Designing a minibinder against a plasmid stabilization protein

The target, a plasmid stabilization protein from Bacillota: MKYLLRYTPEAARDMMDVWDGVYEASKDYDTADKYVDELRELIADKKQFPFSGVMVKYRGLFTGFYAVRYKKYFAFYRVRGNNIEVVRIIMAKRDFMKILFGDAED

The starting binder: SELMEKALEALEEAEASGNEEYAKVLNKALDLLAPALFEGDDESKQAAREYLNTPDFQEVAREYGLEDAAEQWMKEN

The predicted pose of the binder on its target:
């Protein structure tokens, strides 16, 4: 079965923020383009191996999200039928649970 | 964690200086730390701990000043 890859509106904006951040650090358009291209390719590899990401668990329970790392970013996705849906792309030092689930406590 | 943050900073430095061998070691460490963070099971934590104790990682940790962060991580996990 062939998996289809899509980005939520939030993930698409997250990817633009990655590009902006790399550009601001490097001041080089080609550097930012290459960085984002490599991140997109890493995510696209999940069409071949959709369950190879790190399972995101909360209190020992699978949340339905997988994570894949590219440099200092994690891309979070879920698998729904034959669709791989990228939901967020978040810098590794940030509070993933707050961003993925809001201010959920407990 | 402080270790993940410092390892990411070290990875950027290793890549900028063209030190591919050190970048390889840092990427492997980060790939083991991620399951310890997100899955949080004892097997993932042990795998990360084992790699942090290898000579390859310890050499990189000395180069980039990661020893204290790695020691603290191992106390917490």
């Amino acid at each position: 079965m062939k998996y289809l890859l899509r980005y939520t509106p939030e993930a698409a904006r997250d990817m633009m923020d990655v590009w902006d951040g790399v550009y601001e650090a490097s001041k080089d358009y080609d550097t930012a383009d290459k960085y984002v291209d490599e991140l997109r390719e890493l995510i696209a590899d999940k069409k071949q191996f959709p369950f190879s990401g790190v399972m995101v668990k909360y209190r020992g329970l699978f949340t339905g999200f997988y994570a894949v790392r590219y440099k200092k970013y994690f891309a979070f996705y879920r698998v729904r039928g034959n669709n791989i849906e990228v939901v967020r792309i978040i810098m590794a030092k940030r509070d993933f649970m707050k961003i993925l689930f809001g201010d959920a406590e407990d | 964690s402080e270790l993940m943050e410092k390892a990411l900073e070290a990875l950027e430095e290793a890549e900028a200086s063209g030190n591919e061998e050190y970048a390889k070691v840092l990427n492997k460490a980060l790939d083991l730390l991620a399951p310890a963070l997100f899955e949080g099971d004892d097997e993932s934590k042990q795998a990360a701990r084992e790699y942090l104790n290898t000579p390859d990682f310890q050499e990189v940790a000395r180069e980039y000043g990661l020893e204290d962060a790695a020691e603290q991580w191992m106390k917490e996990n």

The target site combines a hydrophobic patch (V54, V56, A67, F74, F76, F96) with positively charged residues (K57, R69, K71, K72, K93). The binder's first helix faces K71, K72 and K93, while its second runs past R69 and across the patch. Every structure and outcome here comes from prediction, with no binding measured.

Problem: What does L30W do in the binder's second helix?

Solution: The modelled interaction gets weaker. L30 rests against target R69, whereas the tryptophan mutant cannot be placed reliably. The bulky ring may not fit.

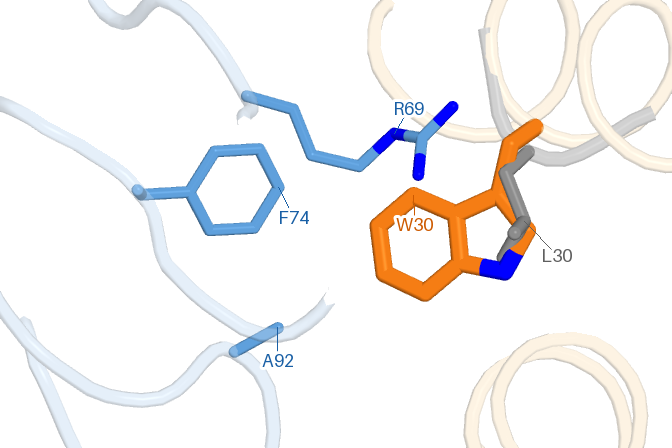
L30W near target R69, F74 and A92, with the old side chain gray, the new one orange and target residues blue. Only one of the repeated predictions is pictured each time, with dashes for its possible hydrogen bonds; the text goes by what most predictions agree on, which may be fewer bonds.

Problem: How does L8I, in the first helix, fare?

Solution: It is predicted to bind more tightly and becomes the running best. Both isomers lie against target K72, so the contacts leave the gain unexplained.

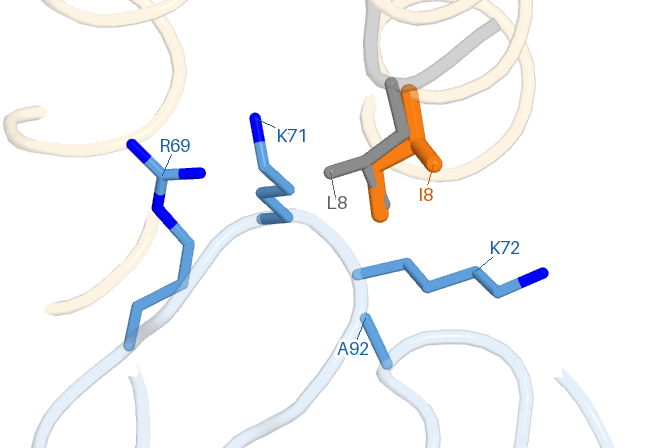
L8I with target R69, K71, K72 and A92.

Problem: What follows from E39T in the second helix?

Solution: This mutant comes out behind in the prediction. E39 touches target V54 and M55 and hydrogen-bonds to the M55 backbone. Threonine meets target K57 instead, and a new salt bridge from binder D41 to K57 apparently does not compensate.

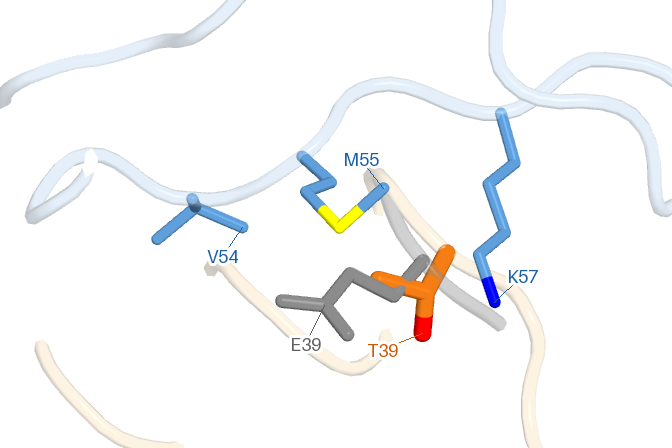
E39T beside target V54, M55 and K57.

Problem: What about E39V?

Solution: It is predicted to be strongly deleterious. No dependable bound arrangement emerges. Valine's side chain cannot hydrogen-bond to target M55, which may contribute.

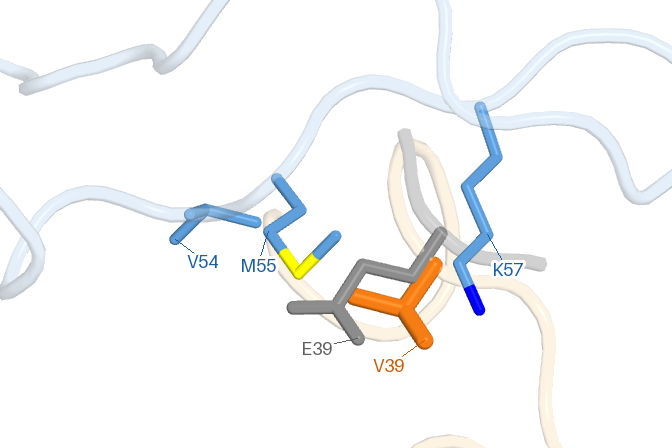
E39V beside target V54, M55 and K57.

Problem: How does L30M affect the complex?

Solution: It is predicted to destabilize it. Methionine still meets target R69, but binder M4 loses its packing with target F74. Leucine's shape may better support the neighboring side chains.

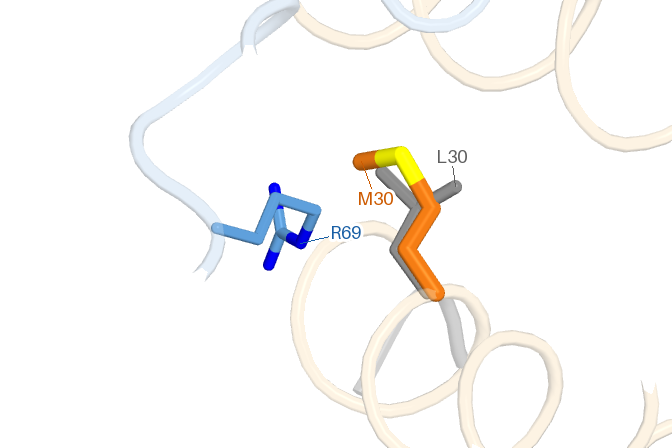
L30M next to target R69.

Problem: What happens with D31Q in the second helix?

Solution: The modelled interaction gets much weaker. D31 forms a salt bridge with R69 on a target strand, and with neutral glutamine the binder's placement becomes uncertain. The charge probably matters, although length changes too.

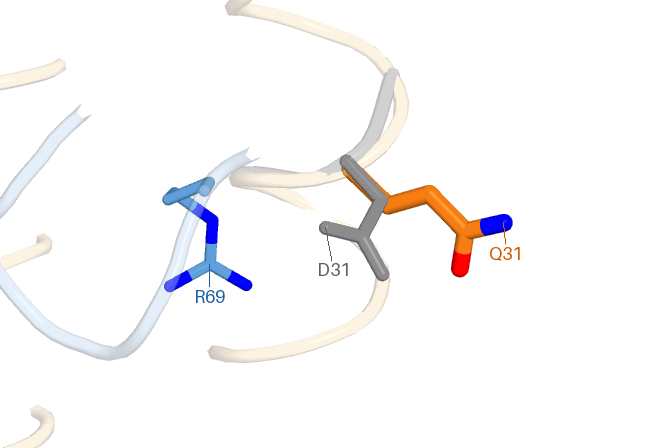
D31Q, overlaid on the earlier design's pose, with target R69.

Problem: What is the effect of P35F, in the same helix?

Solution: The mutant is predicted to bind more weakly. Proline sits against V54 in a target loop, while phenylalanine leaves the binding geometry unresolved. Space here may be limited.

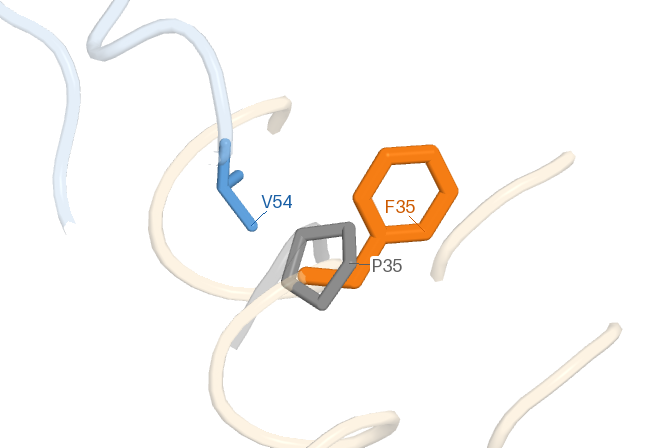
P35F near target V54.

Problem: How does E39Y compare with the running best?

Solution: It comes out far behind in the prediction. Glutamate's contacts with target V54 and M55 give way to a complex with no clear geometry. A large ring may be unable to approach that loop as glutamate does.

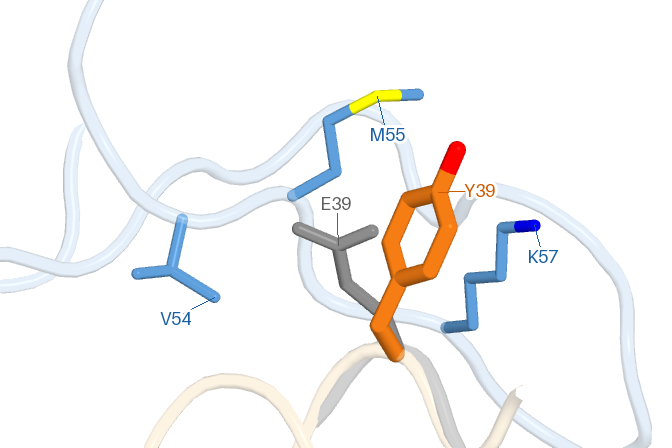
E39Y with target V54, M55 and K57.

Problem: What does F38L do in the second helix?

Solution: It is predicted to stabilize the complex, and joins L8I in the running best. Leucine keeps phenylalanine's contacts with target V54, V56, F74 and F96 and the backbone hydrogen bond with K57, but gives up A67 and F76. A smaller hydrophobic group may settle into the patch more easily.

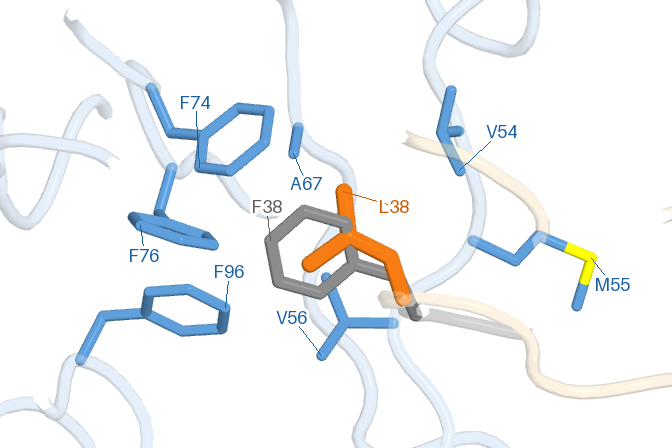
F38L among target V54, V56, A67, F74, F76 and F96.

Problem: How does E39S fare?

Solution: The modelled interaction gets stronger, and the edit is kept. Serine retains the hydrogen bond to the target M55 backbone and leans on K57 in place of V54 and M55. Binder L38 now reaches target A67 and F76, and binder D41 meets K57, although binder M4 loosens from target F74. A small, unbranched polar group may suit this spot, but the other replacements were tried before F38L, so the comparison is imperfect.

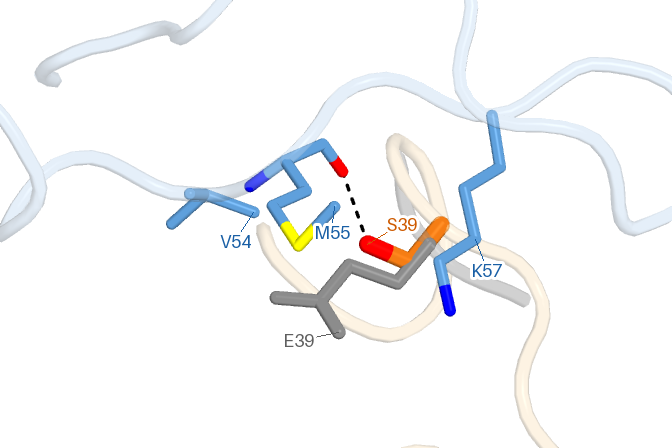
E39S with target V54, M55 and K57.

Problem: What follows from E15H in the first helix?

Solution: Binding is predicted to be much weaker. Glutamate forms a salt bridge with target K71, which histidine only grazes. A mostly neutral ring is probably a poor substitute for the negative charge.

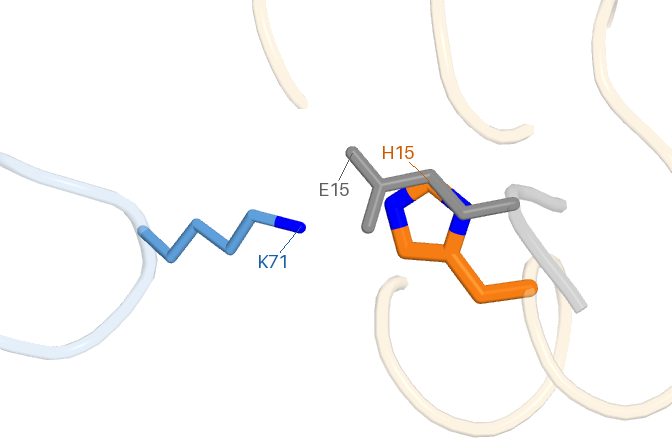
E15H beside target K71.

Problem: What happens with M4F, early in the first helix?

Solution: The edit is predicted to be beneficial and is carried forward. Methionine hardly reaches target F74 and A92 in the running best, whereas phenylalanine packs against both. Its broad ring plausibly fills spare hydrophobic space.

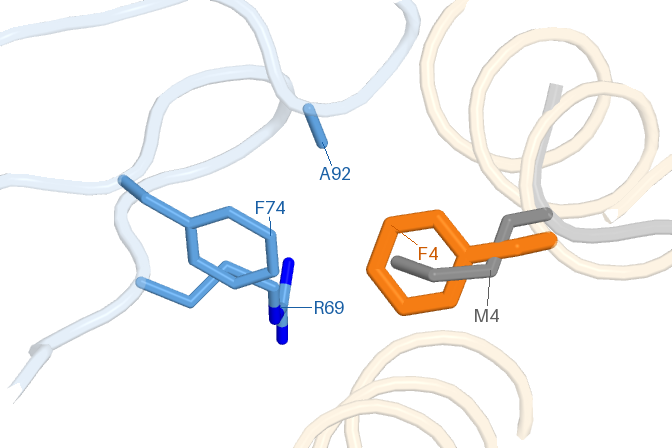
M4F near target R69, F74 and A92.

Problem: What is the effect of L30G?

Solution: It is predicted to be deleterious. Leucine's contact with target R69 nearly vanishes, and although binder F4 now meets R69, binder S39 loses its hydrogen bond to target M55. With tryptophan and methionine also behind, this position seems to prefer leucine's size and shape.

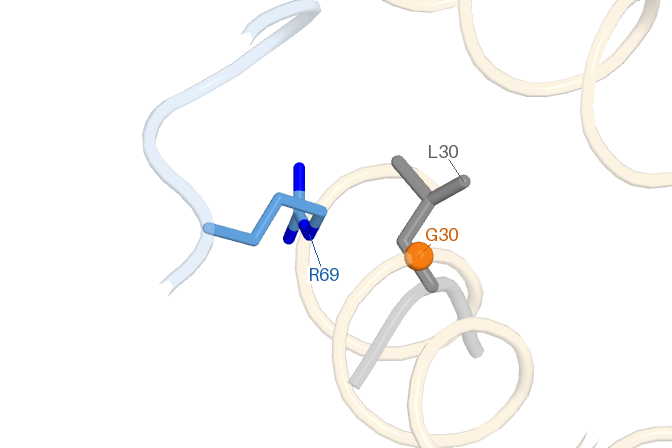
L30G next to target R69.

Problem: What does the charge reversal E9K do in the first helix?

Solution: It is predicted to be about neutral and is not kept. Neither residue makes lasting contact with the target, which probably explains the indifference.

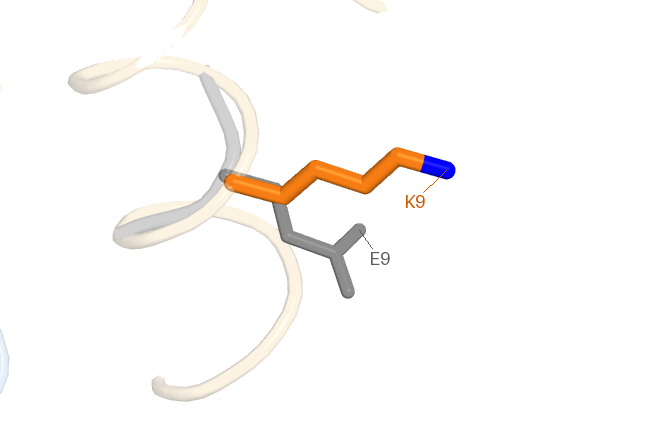
E9K, with no target residue near enough to draw.

Problem: How does E12D, in the same helix, fare?

Solution: The mutant is predicted to bind more weakly. The salt bridge from E12 to target K72 dwindles to a faint touch. Aspartate has the same charge but is one carbon shorter, so it probably lacks the reach.

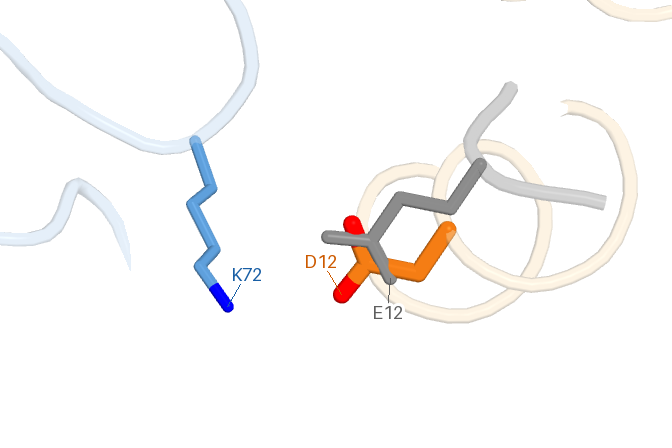
E12D beside target K72.

Problem: What about P35A?

Solution: It comes out ahead in the prediction and enters the running best. Alanine touches target V54 as proline does, and binder S39 loses its hydrogen bond to target M55, so contacts do not explain the gain. Alanine may suit the helix better than proline while avoiding phenylalanine's bulk.

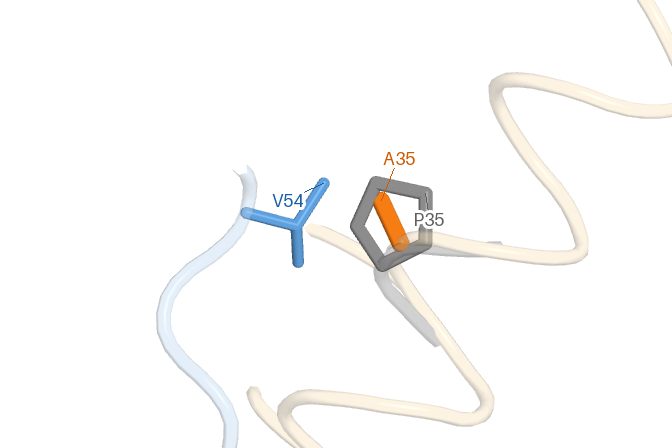
P35A near target V54.

Problem: How does L37I, in the second helix, compare?

Solution: The modelled interaction is essentially unchanged, so leucine stays. L37 touches target F74 and F96, while isoleucine keeps only F96, suggesting that this particular F74 contact matters little.

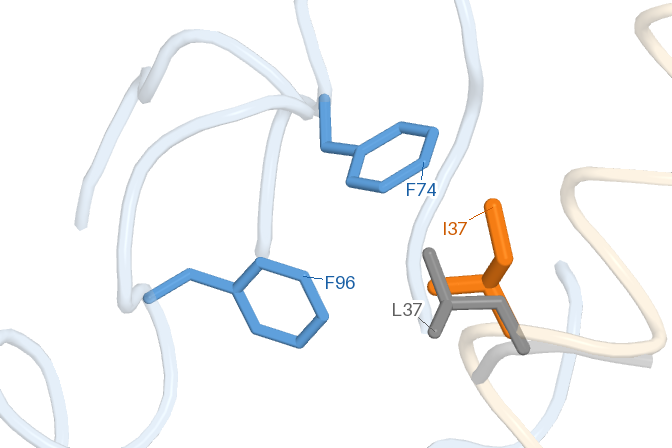
L37I with target F74 and F96.

The overall best design carries M4F, L8I, P35A, F38L and E39S, and comes out far ahead of the start in the prediction, with a confidently modelled interface. Its sequence: SELFEKAIEALEEAEASGNEEYAKVLNKALDLLAAALLSGDDESKQAAREYLNTPDFQEVAREYGLEDAAEQWMKEN

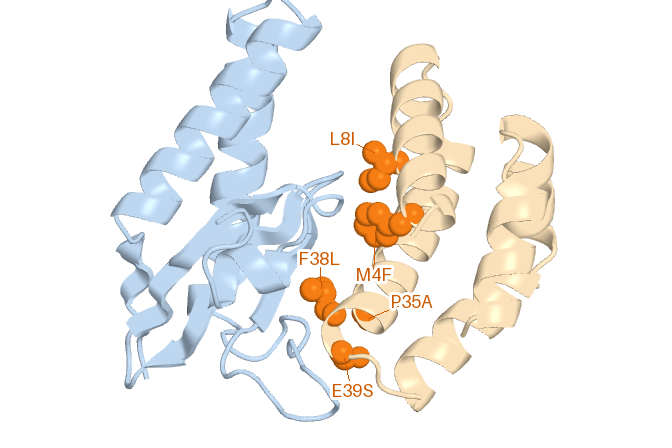
The final complex, with the target pale blue, the binder pale orange and side chains that differ from the start as orange spheres.

Against this target, the predictions favor acidic binder residues that reach its positive charges: E12 for K72, E15 for K71 and D31 for R69. Shortening the first or removing the charge of the others is disfavored. In the final model, binder N27 also hydrogen-bonds to R69 and binder D41 pairs with K57, though neither position was varied.

For packing, the predictions favor a size matched to each binder position: an aromatic ring at 4 against target F74 and A92, isoleucine at 8 against K72, leucine at 30 against R69, alanine at 35 against V54, and leucine at 38 in the hydrophobic patch. Serine is preferred at 39, even though it ends with no steady target contact. The predictions argue against large rings at 30, 35 and 39, glycine or methionine at 30, and beta-branched residues at 39.